Nanobody design against the toxin RelE

The target was the addiction module toxin RelE from Atribacter laminatus: MCYIIGEPLMKIVFFPSEIRPNSRKYVEDKLSNISKKYPKFISLFEEIIHNLGKDYGREQFKIYQKIETITNLGDGLWELRCPKQSKSAVLRVYFAFSNLENNKIVLLDCEVKTDRKAKTRNAKKRLIEYRRWEEEEI

The starting binder was a nanobody, numbered here sequentially along its chain: EVQLVESGGGLVQAGESLRLSCAASGSTFFIREMGWYRQPPGKQREGVAAITDEGSTTYAESVKGRFAISKANAKNTVYLQMNSLRPEDTAVYYCKVKTLFFDYWGQGTQVTVSS

Here is the predicted structure of the unmutated complex.
């Protein structure tokens, strides 16, 4: 289970801020740039994250999984889609749950694409680096 | 979407104090800065004070030493303590929240300082 039952999403961090605090904020910047061109996608993303932060965030996560707004991609990688489905562009946000803190997620990458094929290579590479960093912090 | 609820305005005499509050709700995980602007009668809106998510504060020169901005850790609420008020502080005070994505404004609260 990705959440402790009945507890909300507690924290969001952006790769690679914890590993390299002084680095360029490229996930943050990419999302901010997307908000200028696709503000409605970002507004929906904000709403989804807000709902995960409510007292019943675990239940909301299950609902989003059931309706495929949130999808487990395997090996600890997850995808959030805004909107869930579209014949046009879709925002995809790639994330993982922290191994060190309950109900914390790290945002690894994002993209706006018109085709159905997720471009997960960068997110997977970043997750491997993040997991290595987490093992060193234990 | 972030919704902002302002309170604490009113009519006071010069030298008195007021405390403004602004509570943010909605999509609050991405808030980076909260602050206050004011619009005096017949003048342009001007910045008053701001506080970042790291706790760094800034102030307009005209209010330094008299006004203090602070925030409640868990509540997404910003406060403006306004001491030693002067007639020139009379204005509509607006809460402003900057997120990673968008800026949000409150509806404003009137502060009137009589001499």

Every structure and outcome below was a computational prediction, and none was measured in a laboratory.

The first variant was F101->M, in the binder's CDR3. In the starting design, which served as the reference, F101 lay against target L31, S35, I42, F45 and E46. The mutation was expected to weaken binding greatly, and the variant could not be placed reliably on the target. Methionine is hydrophobic but flexible, and it probably filled this site less well than a flat, rigid ring.

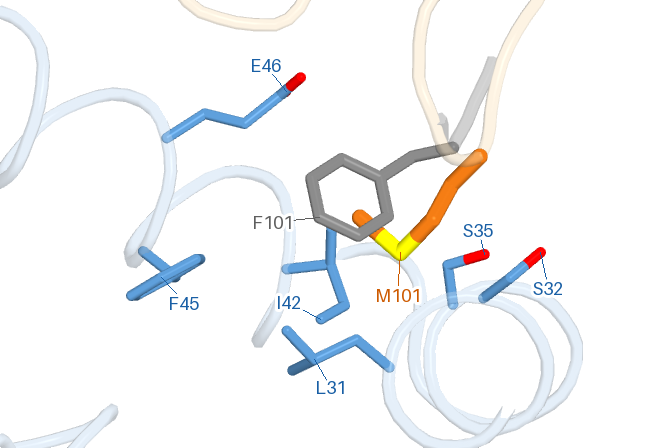
F101->M laid onto the reference pose near target L31, I42 and F45, with the old side chain gray, the new one orange and target residues blue. Throughout, dashed lines are the polar contacts of just the one model drawn; the discussion ignores those that don't recur across predictions.

In F30->Y/F101->Y, the same CDR3 ring changed along with F30 of CDR1, which touched target I12, F14, F45, E46 and I49. Scoring the pair suggested much poorer binding, with no dependable structure for the complex. Both mutations brought a hydroxyl to largely nonpolar surfaces, where it may have lacked a partner, but this variant could not separate their effects.

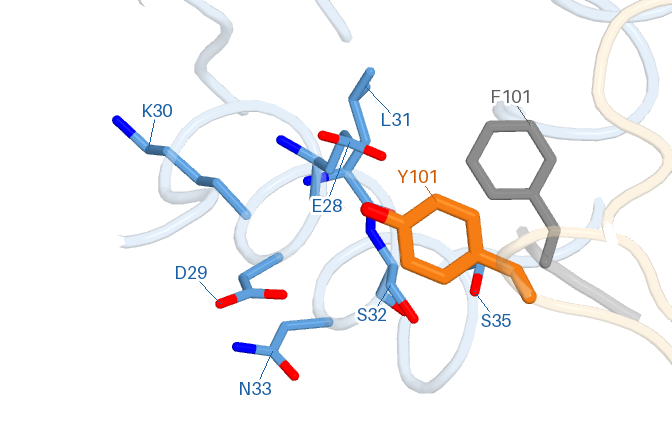
F101->Y laid onto the reference pose, with target E28, L31, S32 and S35.

Next came F29->Y/F102->R. Binder F29 rested on target L9, M10, I12 and I49, and binder F102 on target S35, P39, I42 and E46. When the pair was modeled, the complex was stabilized, and this variant became the reference. Y29 kept the old contacts except L9. R102 traded nonpolar contacts for a salt bridge with target E46, while binder Y104 lost its hydrogen bond to that glutamate. Charge pairing was a plausible source of the gain, though neither mutation was tested alone.

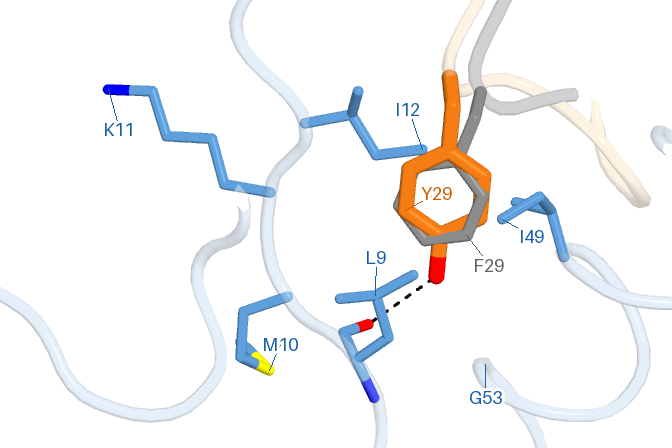
F29->Y among target L9, M10, I12 and I49.

Y29->N removed the ring that touched target M10, I12 and I49. In comparison to the reference, this binder showed essentially no change in predicted affinity, and it was not adopted. N29 still reached I12 and I49 but not M10, and the salt bridge from binder R32 to target E28 disappeared. Apparently neither the ring nor that bridge was indispensable.

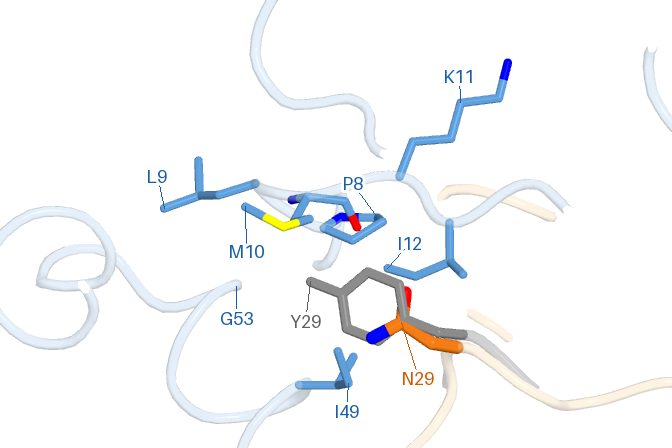
Y29->N near target M10, I12 and I49.

F30->L replaced a ring that, in the reference, met target F14, F45, E46 and I49. Here the mutation sharply lowered predicted binding. L30 retained only E46 and I49, and the binder's contacts with target I12 and E28 loosened elsewhere. New contacts with target H50 and a hydrogen bond from binder T99 to target E46 did not compensate. Leucine was probably too small to reach the target's aromatic pair, F14 and F45.

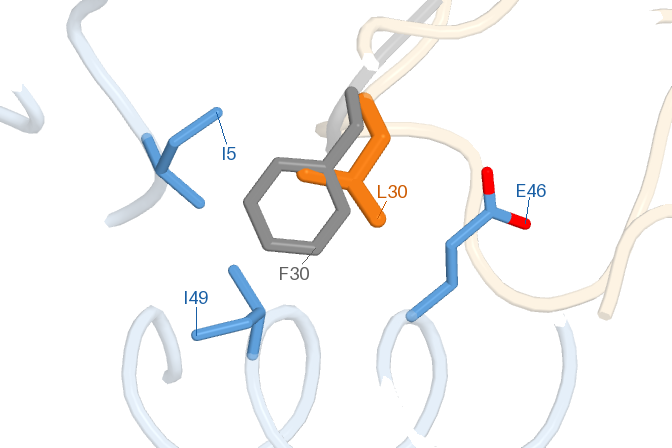
F30->L with target I5, E46 and I49, the earlier binder laid onto the variant's pose.

T99->W/R102->F altered two CDR3 residues: T99 had no lasting contact with the target, and R102 paired with target E46. The expected effect on affinity was strongly detrimental, and the binding mode became uncertain. Phenylalanine at 102 had been compatible with a defined complex in the starting design, so crowding by tryptophan was a reasonable suspect, although losing the salt bridge may also have contributed.

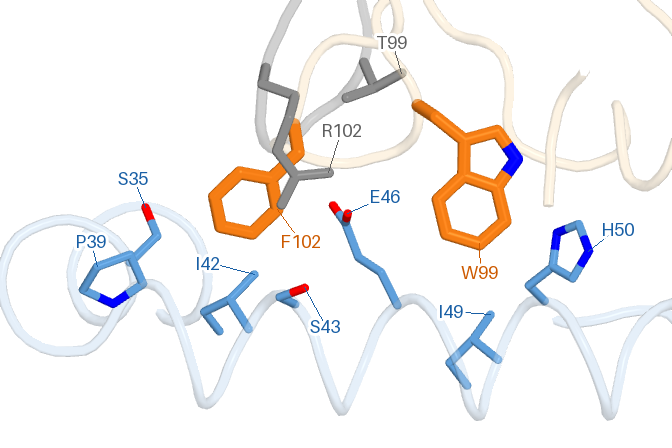
T99->W/R102->F near target P39, I42, E46 and H50.

F101->Y was then made alone, at the ring lying against target L31, S35, I42, F45 and E46. It was expected to weaken binding severely, and no convincing placement emerged. The added hydroxyl was thus enough to do the damage, perhaps because the site offered it neither room nor a hydrogen bond. This could also have accounted for the earlier double tyrosine result, leaving tyrosine at binder position 30 unresolved.

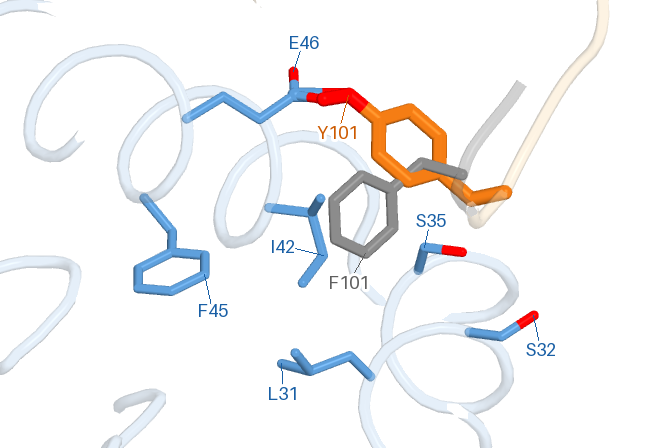
F101->Y among target L31, S35, I42 and F45.

G26->L/Y29->F changed CDR1, where G26 only grazed target H50 and Y29 touched target M10, I12 and I49. Scoring suggested roughly unchanged binding, so the reference stayed. L26 met target E46, F29 added target L9 and K11, and binder S27 and T99 also gained contacts. Meanwhile binder R32, L100 and F101 let go of target E28, S32 and S35, respectively. The gains and losses may have canceled.

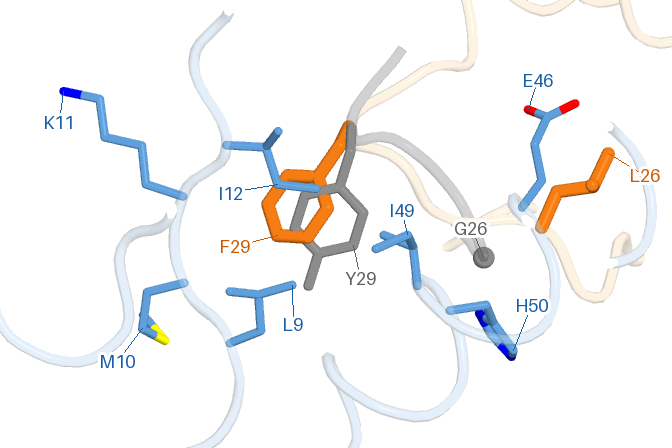
G26->L/Y29->F with target L9, M10, I12, E46 and H50.

Y29->H/F101->P replaced the binder rings beside target M10, I12 and I49 and beside target L31, I42 and F45. When it was modeled, the complex was heavily destabilized and had no well-defined arrangement. Proline removes the aromatic surface and constrains the loop backbone, which made it the likelier cause, but histidine's share was unknown.

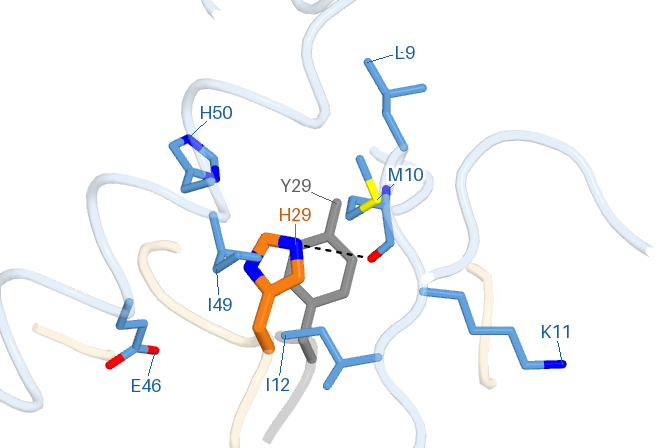
Y29->H near target M10, I12 and I49.

R32->T/F101->I removed the binder's salt bridge to target E28 along with the ring against target L31, I42 and F45. Compared with the reference, this binder showed a large loss of predicted affinity and could not be positioned with confidence. Since the bridge had lapsed in other variants at little apparent cost, suspicion fell mainly on the shorter, branched isoleucine, though it was not isolated.

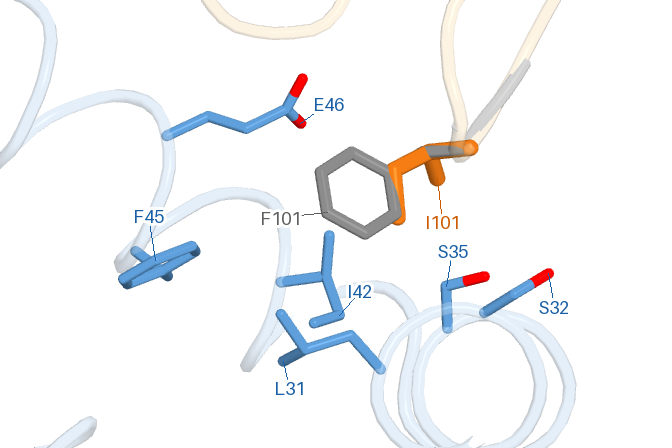
F101->I laid onto the reference pose, with target L31, I42 and F45.

Y29->W enlarged the ring next to target M10, I12 and I49. Here the mutation lowered predicted binding substantially. W29 lost M10, kept I12 and I49, and spread onto target P8, K11, H50 and G53. The wider footprint did not explain the loss, though the bulky indole may have fitted awkwardly. Touching more of the target was no guarantee of a better design.

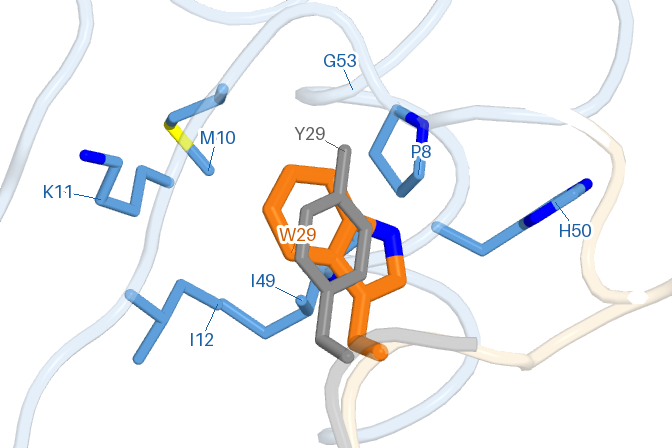
Y29->W among target P8, M10, I12, I49 and H50.

L100->S changed a CDR3 residue in contact with target F14, E28 and S32. Its expected effect on affinity was very unfavorable, and the complex lacked a trustworthy structure. A small, polar serine probably could not cover the F14 ring as leucine had.

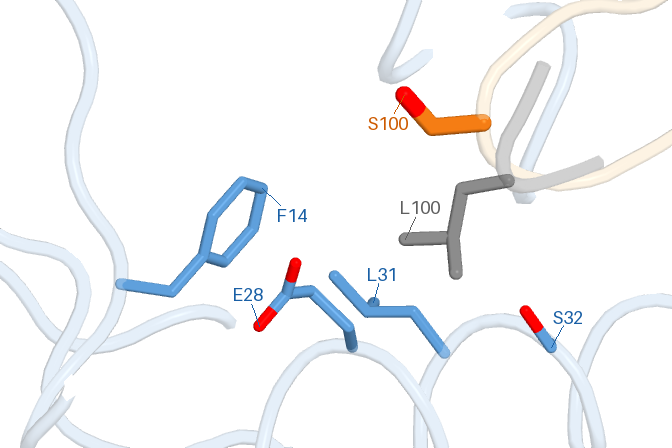
L100->S near target F14, E28 and S32.

E54->D shortened a CDR2 residue that formed a salt bridge with target K25. It was expected to leave binding about as it was, and it was not carried forward. D54 kept the charge but made no consistent contact with the target, which suggested that this peripheral bridge contributed little.

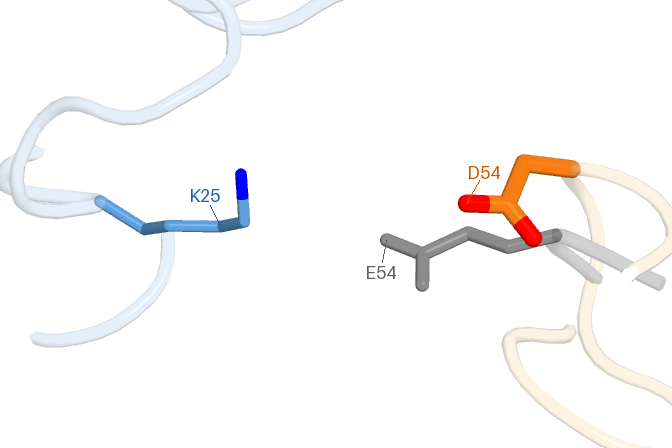
E54->D with target K25.

G26->N added a polar side chain where the binder's glycine had merely brushed target H50. Scoring suggested far poorer binding, and no reliable binding mode was found. So faint an original contact could not explain this. Asparagine may have favored a different shape of CDR1.

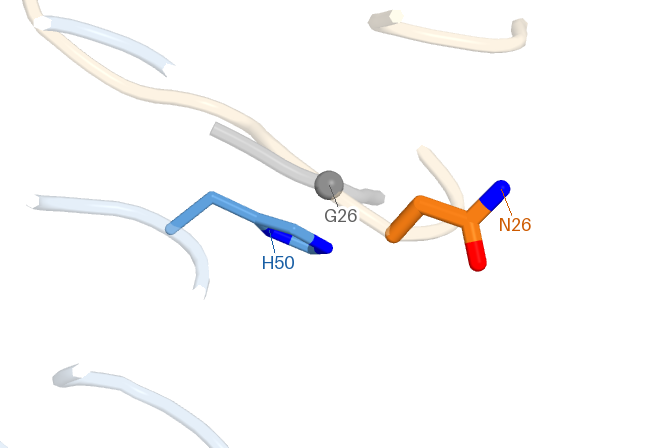
G26->N laid onto the reference pose beside target H50.

In S27->T/F101->H, the binder's serine had been in marginal contact with target E46 and H50, while its phenylalanine lay against target L31, I42 and F45. When the pair was modeled, the complex was greatly destabilized and its geometry was left unsettled. A smaller, polar ring at 101 would be expected to suit that site poorly, but a role for threonine could not be excluded.

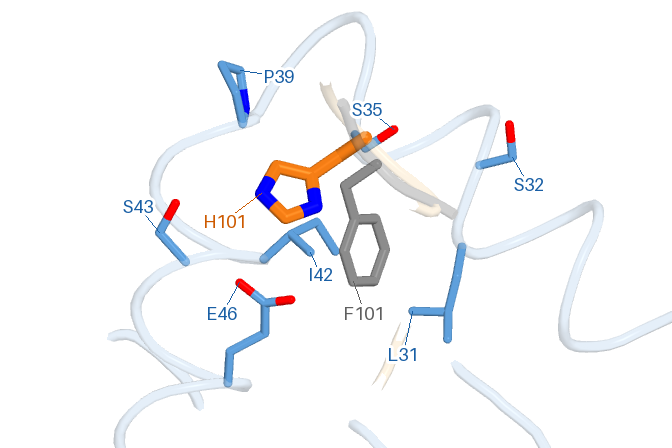
F101->H near target L31, S35, I42 and E46.

Y29->I put an aliphatic side chain in place of the ring touching target M10, I12 and I49. Relative to the reference, this binder showed a steep loss of predicted affinity and no clear placement. Because asparagine had been tolerated, neither losing the ring nor losing size explained it. Isoleucine's branching next to the backbone may have strained the loop at this position.

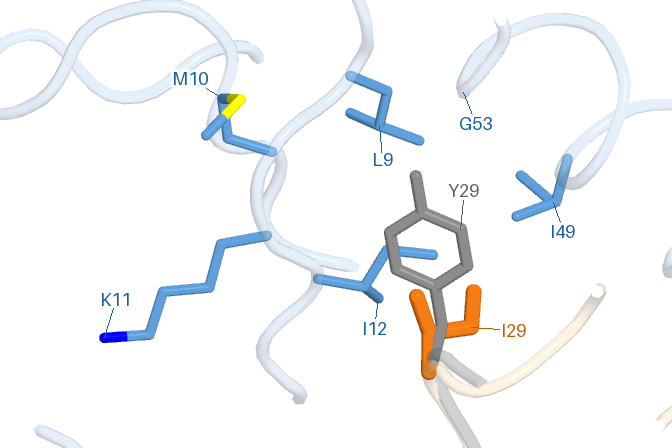
Y29->I laid onto the reference pose, with target M10, I12 and I49.

R32->V/L100->H changed the binder arginine paired with target E28 and the leucine against target F14, E28 and S32. Here the mutations lowered predicted binding drastically, leaving the binder's position in doubt. As with serine, a more polar residue at 100 may have been a poor partner for F14, though valine's part could not be separated.

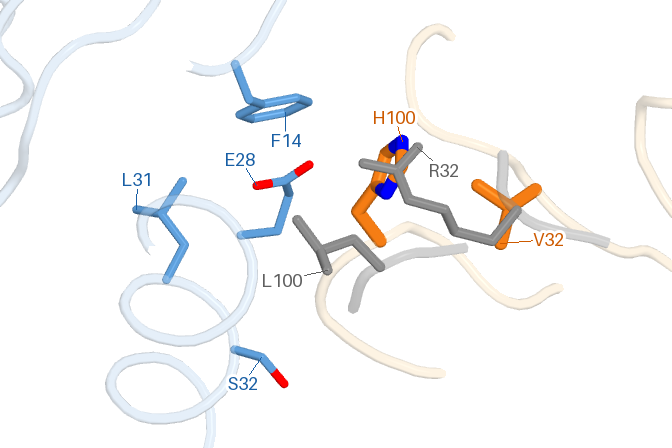
R32->V/L100->H near target F14, E28 and S32.

G26->I replaced the binder glycine at the fringe of target H50. The expected effect on affinity was strongly beneficial, and this variant became the reference. I26 itself only skimmed target E46 and H50, but the whole binder shifted. Its E1 and V2 gained backbone hydrogen bonds with target E47 and S43, respectively, and V2 also settled against S43. Binder Y29 left target I49, L100 left target S32, and the R32 bridge to target E28 was lost.

The benefit therefore seemed indirect, with isoleucine perhaps shaping CDR1 so that the N-terminus could reach the target helix. Asparagine had scored far worse and leucine, paired with Y29->F, had been neutral, so both nonpolar character and exact shape probably mattered.

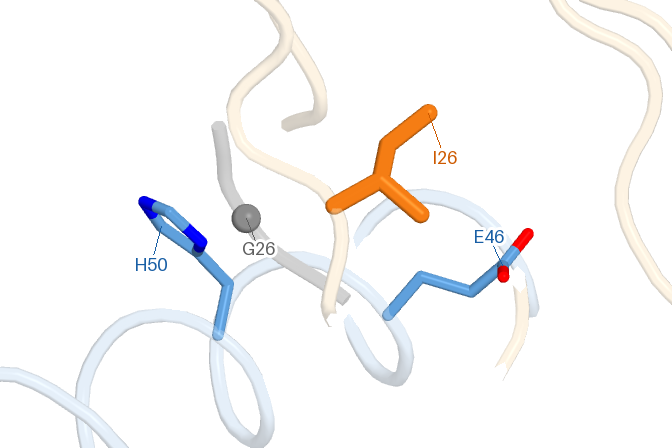
G26->I with target E46 and H50, the earlier binder laid onto the variant's pose.

The best design overall carried G26->I/F29->Y/F102->R and had a confidently modeled interface, with predicted binding far better than at the start. Its sequence was: EVQLVESGGGLVQAGESLRLSCAASISTYFIREMGWYRQPPGKQREGVAAITDEGSTTYAESVKGRFAISKANAKNTVYLQMNSLRPEDTAVYYCKVKTLFRDYWGQGTQVTVSS

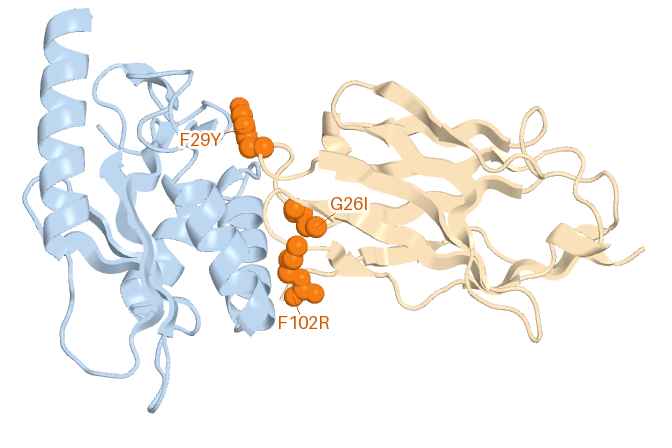
The final complex, with the target pale blue, the binder pale orange and side chains that differ from the start as orange spheres.

Above all, the predictions favored covering the target's hydrophobic surface formed by I12, F14, L31, I42, F45 and I49. Binder F30 and F101 did most of this, and every variant that replaced either fared far worse. Both positions were best left as phenylalanine, with the nonpolar L100 beside them on target F14.

Around this core, the predictions favored polar partners along the target helix. In the final model, binder T99 and Y104 formed hydrogen bonds with target E46, binder N76 with target H50, and the N-terminus with target S43 and E47. Binder R102 lay against target P39 and I42 and bonded to the P39 backbone, no longer pairing with E46. The salt bridges to target K25 and E28 appeared dispensable.

In CDR1, the predictions favored isoleucine at 26 and accepted tyrosine, phenylalanine or asparagine at 29, near target I12. The changes to avoid were asparagine at 26, tryptophan or isoleucine at 29, leucine at 30, serine at 100, and even substitutions as conservative as tyrosine or methionine at 101.